# Design review: a minibinder against a HIT domain-containing protein

The target was a HIT domain-containing protein.

Target sequence: MNDLSACPFCDRIQRGEYDGLSGAVAHFEPLNPVTPGHRLFVPTVHVEHPNWGAVGNAMNHAELHASGQPWDFNLITSSGAAATQSVPHLHIHYVPRRPDDGLHLPWTGQKRGHHA

Starting binder sequence: SEERMARYRKQVMAEIREAFRAVKGMGVKMTEKEVEYLVAIVVRDFAKRHGVSAEDEAELQAFYRDQVKKNWERLKDAVN

Folding the sequences together gives this model.
């Protein structure tokens, strides 16, 4: 929490660059959205995985948002480089899904194809 | 008006309490300055959602900044 300017999510929240905030969770569109309506749910204080309370709170707000939308969706949070986390500040991706949107999940886009 | 500002303060206080509960649930210890910052975010967001004038928002910001300073010893226990 000591160097807020080094965290891009802390910086966006400090500058008021979000679409909404409730329960110490801000939400906004990521810089490179993968689908229309893709949104991040981010605790306003800098916290990192593992943090049960922060994950639960952010997931709750993401699910609430999703319940007001007409699409199927994924809620995804990633911890660690193998999971492609690039920003340590804990965040939840809300990813709206449509038929044939071209997005893969671990079990639908497996590149190695090891089935032997 | 004074009645309008009193109403705003009450509504903002409820949202600040919600934010404090959430932060306490995260287990994060906060300094007085970090609490002032969190409260400022809540006030700014409230003002945006309710179309609060820039003048009224500035008054709300000053009021709550003062409240955090004035009550820090009590708030320190409530958010940590």
């Amino acid at each position: 929490m000591n160097d807020l300017s080094a965290c891009p999510f802390c910086d966006r929240i400090q500058r008021g660059e979000y679409d909404g905030l409730s329960g110490a969770v801000a939400h906004f569109e990521p810089l490179n959205p993968v689908t229309p309506g893709h949104r991040l749910f981010v605790p306003t204080v800098h916290v990192e995985h593992p943090n049960w309370g922060a994950v639960g709170n952010a997931m709750n707000h993401a699910e609430l948002h999703a319940s007001g939308q007409p699409w199927d969706f994924n809620l995804i949070t990633s911890s660690g480089a193998a999971a492609t986390q690039s920003v340590p500040h804990l965040h939840i991706h809300y990813v709206p899904r449509r038929p044939d949107d071209g997005l893969h999940l671990p079990w639908t886009g497996q590149k190695r194809g090891h089935h032997a | 008006s004074e009645e309008r500002m009193a109403r705003y303060r009450k509504q903002v206080m409820a949202e600040i309490r919600e934010a404090f509960r959430a932060v306490k649930g995260m287990g994060v210890k906060m300094t007085e300055k970090e609490v002032e910052y969190l409260v400022a975010i809540v006030v700014r967001d409230f003002a945006k959602r309710h179309g609060v004038s820039a003048e009224d928002e500035a008054e709300l910001q000053a009021f709550y900044r003062d409240q955090v300073k004035k009550n820090w010893e009590r708030l320190k226990d409530a958010v940590n």

All structures and binding effects described here were computed, and none was measured.

## Y37Q/R44K/K76R

The Y37Q/R44K/K76R variant looked like an improvement in predicted binding and replaced the starting design as the reference. On binder helix 2, Y37 had packed against target Q14, which Q37 only grazed. K44 brushed target Q14, R15 and G16, whereas R44 had made no lasting contact. Position 76 stayed out of the interface, and binder M30 and E34 lost target V45 and M1, respectively. These contacts did not explain the gain, and no single substitution could be credited.

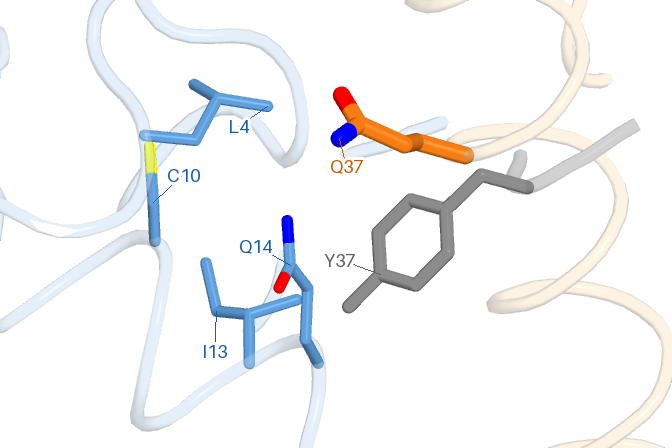
Y37Q near target L4, I13 and Q14, with the old side chain gray, the new one orange and target residues blue. The close-ups each come from a single predicted structure, whose polar contacts are dashed; the text counts only contacts that most of the models share.

## Q37H/K44S/D45N

With Q37H/K44S/D45N, the target was predicted to be held far more weakly. In the reference, binder D45 hydrogen-bonded to target Y18 and packed against Y18 and L21, while binder Q37 and K44 made only glancing contacts. The variant could not be placed reliably. Disturbing D45 was a plausible cause, though not an isolated one.

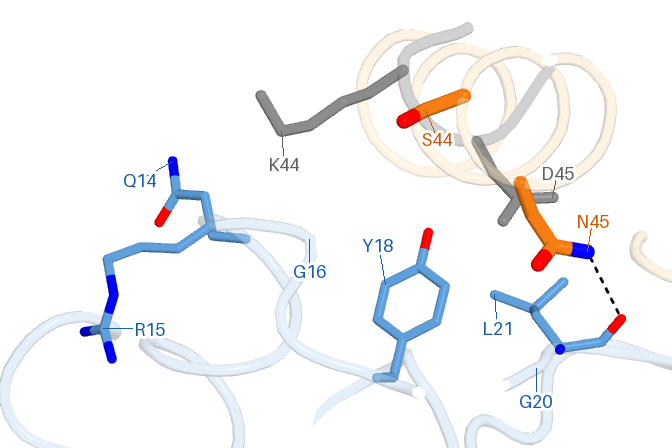
D45N and K44S with target Q14, R15, G16, Y18 and L21.

## M26Q

M26Q on the binder sent predicted binding far below the reference. M26, on helix 1, had rested against target P43, G53 and A54 and made a backbone hydrogen bond with N51. Glutamine kept only G53 and A54, and a contact between binder M30 and target V45 did not compensate. A polar amide probably suited this largely nonpolar patch poorly.

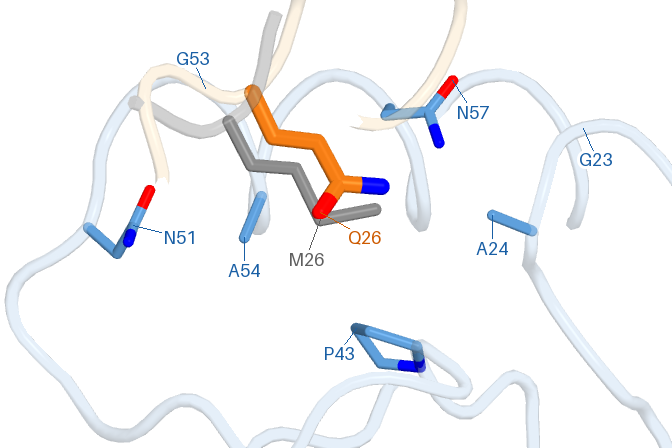
M26Q with target P43, N51, G53 and A54.

## M26S

When M26S was made, predicted binding fell sharply. Serine likewise kept target G53 and A54 but lost P43 and N51, although binder V28 and M30 gained target V45. Long and short polar replacements had both fared badly, suggesting that the site needed hydrophobic bulk reaching target P43.

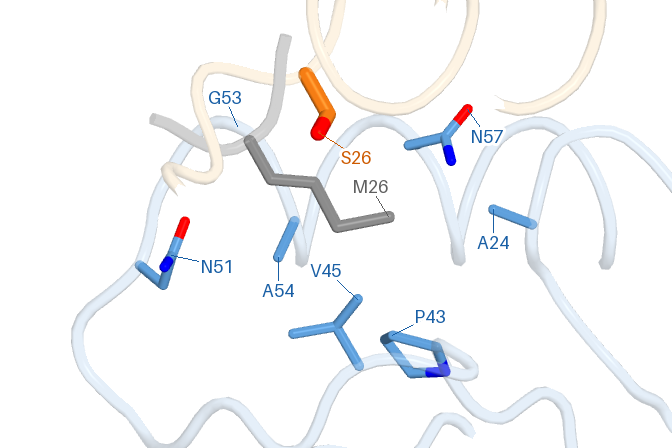
M26S with target P43, V45, N51, G53 and A54.

## G25S

G25S looked like a step forward in the predictions and was carried into the reference. On binder helix 1, glycine had only skimmed target G53, whereas serine hydrogen-bonded to target N57. Binder M26 also gained packing against N57, and binder V28 against target V45. The new bond probably helped, and replacing a flexible glycine may have steadied the helix.

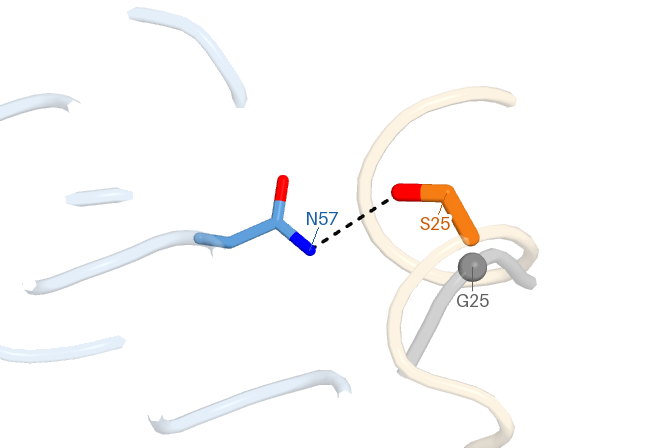
G25S with target N57.

## D45S

Had D45S been adopted, the predicted hold on the target would have weakened. Serine still lay against target Y18 and L21 but lacked aspartate's hydrogen bond to Y18, presumably for want of reach or charge. Binder K48 gained a bond to the Y18 backbone, but binder M26, V28 and I41 lost target G53, V45 and Q14, respectively.

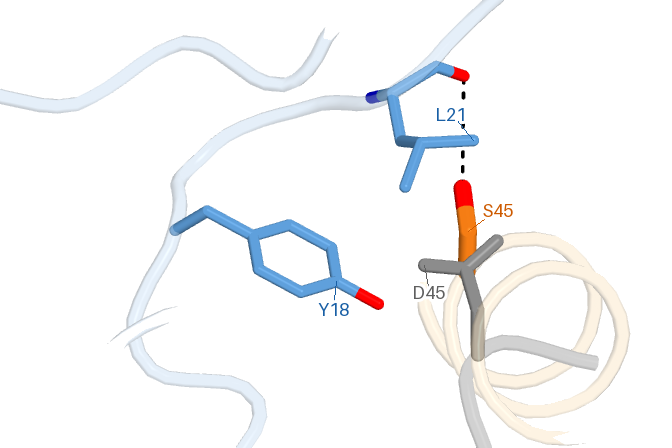
D45S with target Y18 and L21.

## E34Y

E34Y left computed binding far below the reference. E34, on binder helix 2, had by then regained its packing against target M1, while tyrosine found no steady partner. On helix 1, binder S25 lost its bond to target N57, and binder V23 and M26 lost target V45 and G53. These distant losses suggested that the binder had shifted, for reasons the contacts left unclear.

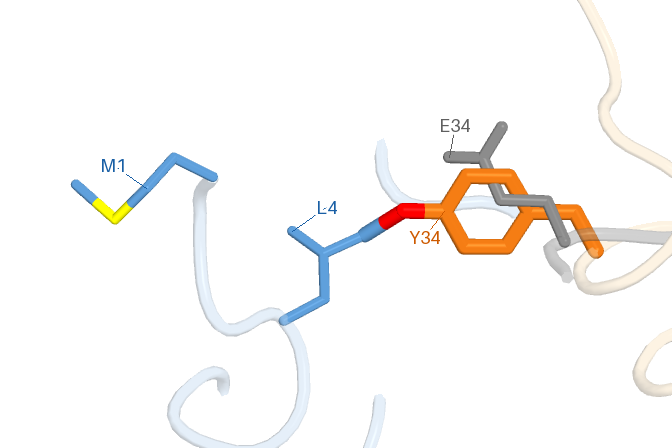
E34Y with target M1 and L4.

## V28A

Making V28A lowered predicted binding steeply. V28, in the loop between binder helices 1 and 2, had nestled against target V45 and V47, and the alanine variant had no dependable bound arrangement. A lone methyl group was probably too small to cover that hydrophobic surface.

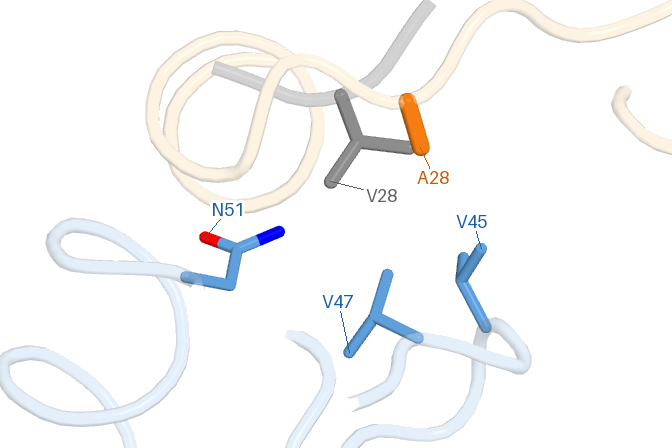
V28A with target V45, V47 and N51.

## M26A/Q37E/I41A

Frankly, M26A/Q37E/I41A looked like a large step backward in modelled binding. Binder M26 had covered target A24, P43, G53, A54 and N57, binder I41 had packed against target I13 and Q14, and binder Q37 had grazed target L4 and Q14. No convincing complex emerged. Removing hydrophobic bulk from both helices was a likely cause, but could not be separated from the added charge.

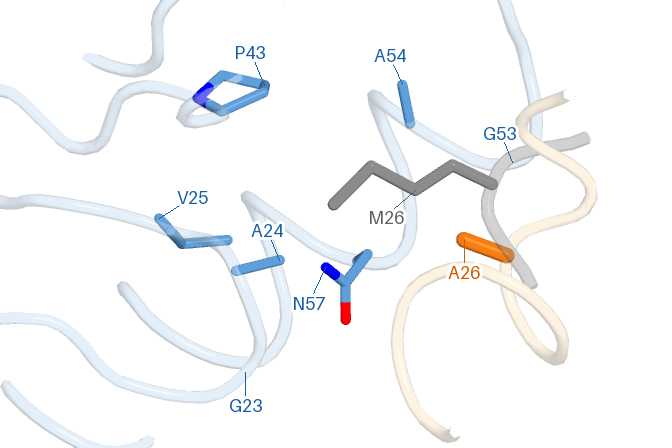
M26A with target A24, P43, G53, A54 and N57.

## D45E

With D45E in place, a far weaker hold on the target was expected. Aspartate had bonded to target Y18 and packed against Y18 and L21, but with glutamate the binder's placement became uncertain. Since the charge was unchanged and serine had also lost ground, aspartate's particular geometry seemed to matter.

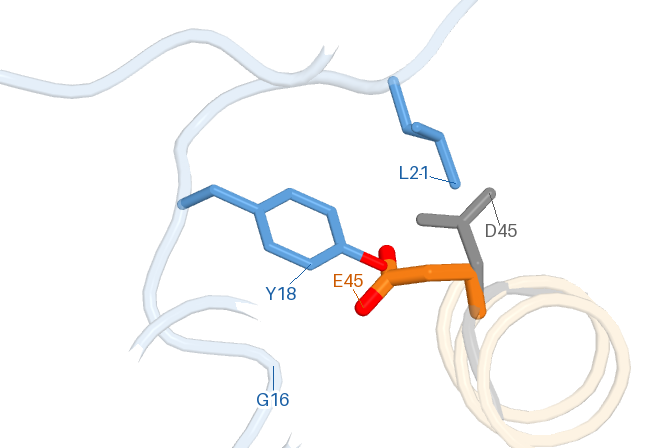
D45E, laid onto the earlier design's pose, with target G16, Y18 and L21.

## I41L

I41L on binder helix 2 brought predicted binding down against the reference. Leucine kept target I13 but traded Q14 for Y18 and T44. Binder V23, M26 and K44 also lost target V45, G53 and R15, respectively. The two side chains were equal in size, so isoleucine's branching probably seated the helix better.

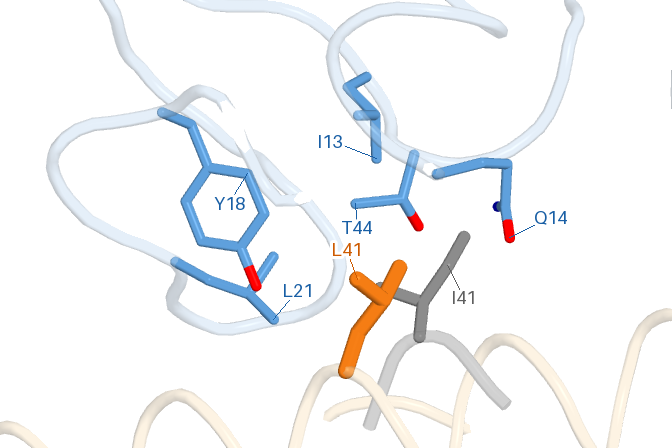
I41L with target I13, Q14, Y18 and T44.

## S25A

When S25A was introduced, computed binding went down. Alanine gave up the hydrogen bond to target N57 and only brushed G53, while binder D45 lost target L21. Because alanine favors helices, this pointed to the hydroxyl, more than helix stability, as serine's advantage over glycine.

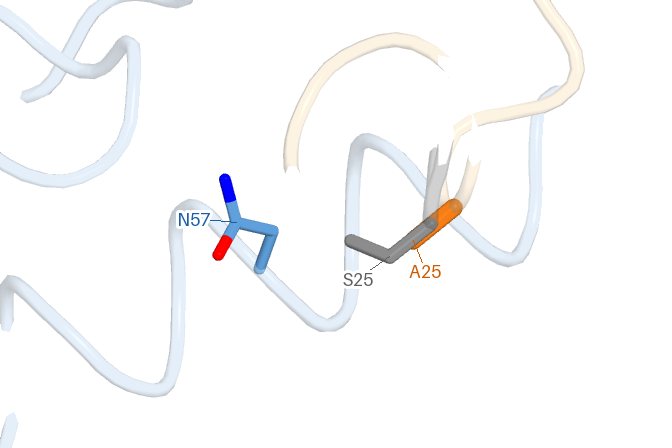
S25A with target N57.

## M26Y/E34V/D45S

M26Y/E34V/D45S looked like a step backward in the predictions. Binder Y26 lost target A24 but kept P43, G53 and A54, adding a hydrogen bond to N57 and a backbone bond with N51. Binder V34 scarcely reached target M1, and binder S45 kept target L21 without Y18.

Elsewhere, binder L38 and I41 gained target V45 and T44, while binder A22, S25 and V28 lost target G23, N57 and V45. Tyrosine may have supplied some of methionine's bulk, but its own effect remained unknown.

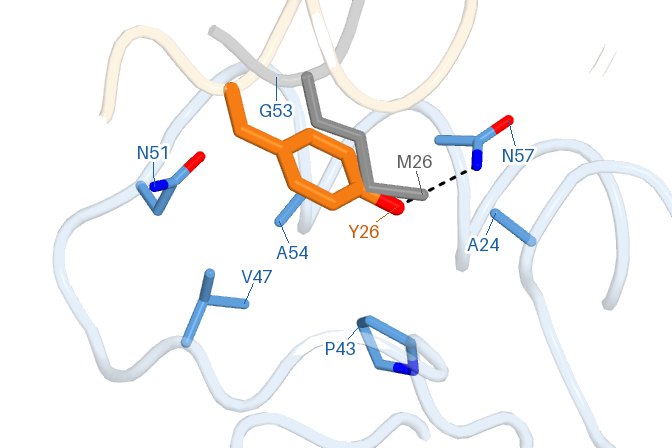
M26Y with target P43, N51, G53, A54 and N57.

## L38Q

With L38Q, the target was predicted to be held far more tightly, and this variant became the reference. Leucine, on binder helix 2, had hardly reached target T44. Glutamine hydrogen-bonded to both the backbone and side chain of T44 and packed against target T44 and V45. Binder I41 gained T44 too. The amide apparently satisfied polar groups that leucine could not.

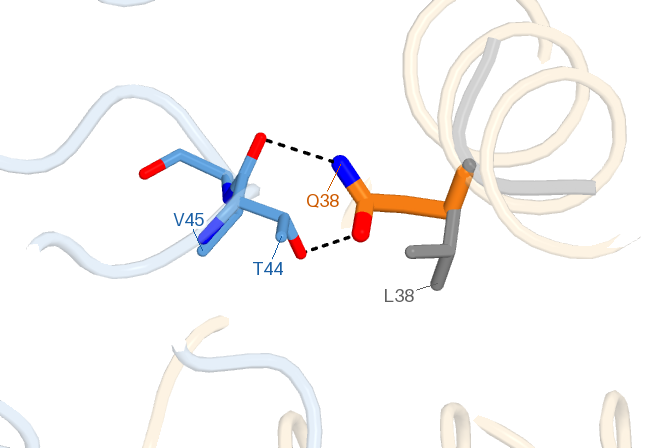
L38Q with target T44 and V45.

## V28D

V28D in the binder loop put modelled binding far below the reference. Valine's packing against target V45 and V47 gave way to faint contact with those residues and N51. Binder S25 lost its bond to target N57, and binder M26 lost target A24 and P43. Together with V28A, this suggested a need for both size and nonpolar character.

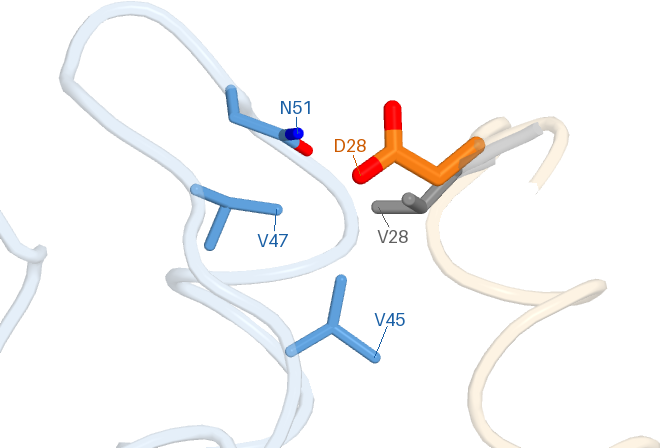
V28D with target V45, V47 and N51.

## R4D

When R4D was made, predicted binding stayed about level, and the substitution was not kept. Neither residue, early in binder helix 1, engaged the target steadily, which probably explained why the charge reversal was tolerated. Binder I41 lost target T44 without evident cost.

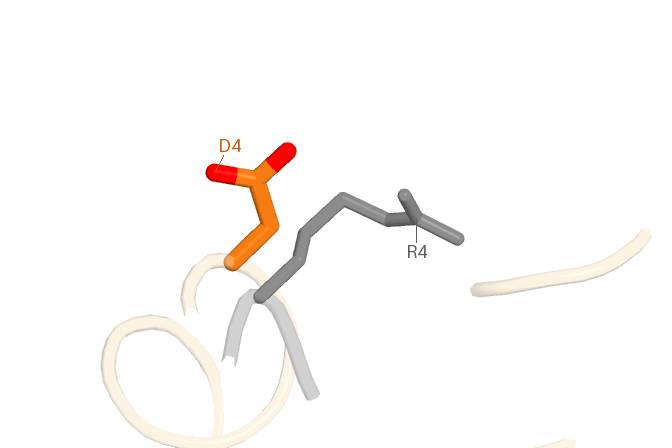
R4D, with no target residue close enough to be drawn.

## S25G/Q38W/K48W

S25G/Q38W/K48W looked like a major setback for predicted binding. In the reference, binder S25 had hydrogen-bonded to target N57, binder Q38 to target T44, and binder K48 to the backbone of target G16 and Y18. The variant found no trustworthy position on the target. Lost bonds, crowding by the tryptophans, or both could have been responsible.

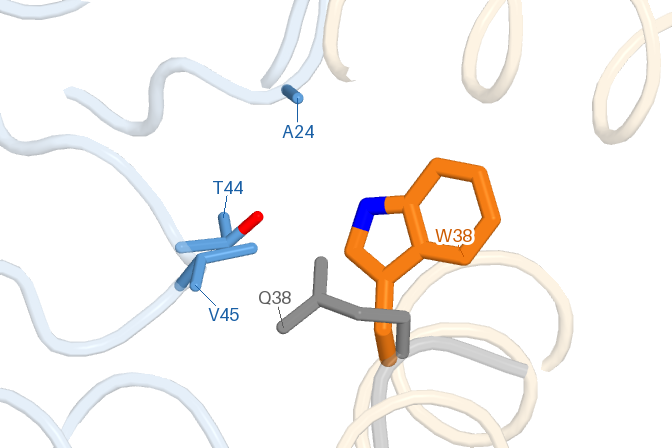
Q38W with target A24, T44 and V45.

## The final design and what the predictions favored

The best design was the L38Q variant, which carried G25S/Y37Q/L38Q/R44K/K76R. It was predicted to bind far better than the start, with a confidently modelled interface.

Final binder sequence: SEERMARYRKQVMAEIREAFRAVKSMGVKMTEKEVEQQVAIVVKDFAKRHGVSAEDEAELQAFYRDQVKKNWERLRDAVN

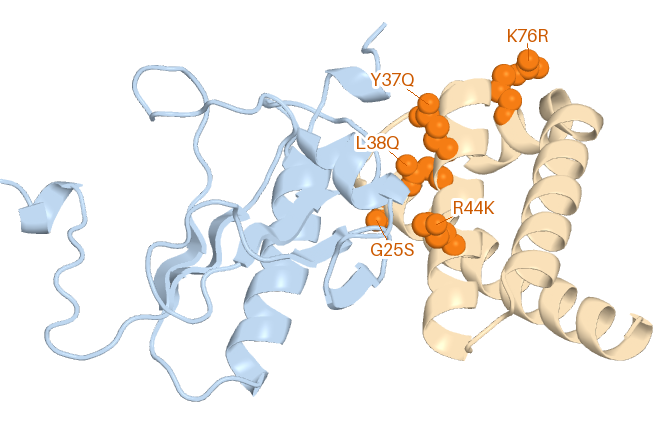
The final complex, with the target pale blue, the binder pale orange and side chains that differ from the start as orange spheres.

The predictions favored hydrophobic anchors on the binder: methionine at 26 against target A24, P43, G53, A54 and N57, valine at 28 against target V45 and V47, and isoleucine at 41 against target I13, Q14 and T44.

Around these, they favored closely fitted hydrogen-bonding side chains: serine at 25 for target N57, glutamine at 38 for target T44, and aspartate at 45 for target Y18. Binder A22, Q37, K44 and K48 also made contacts, but none was tested alone.

They argued against small or polar replacements at binder positions 26 and 28, losing the hydroxyl at 25, tyrosine at 34, and shortening or lengthening D45. Even the conservative I41L lowered predicted binding, so this target appeared to reward side-chain shape as well as chemistry.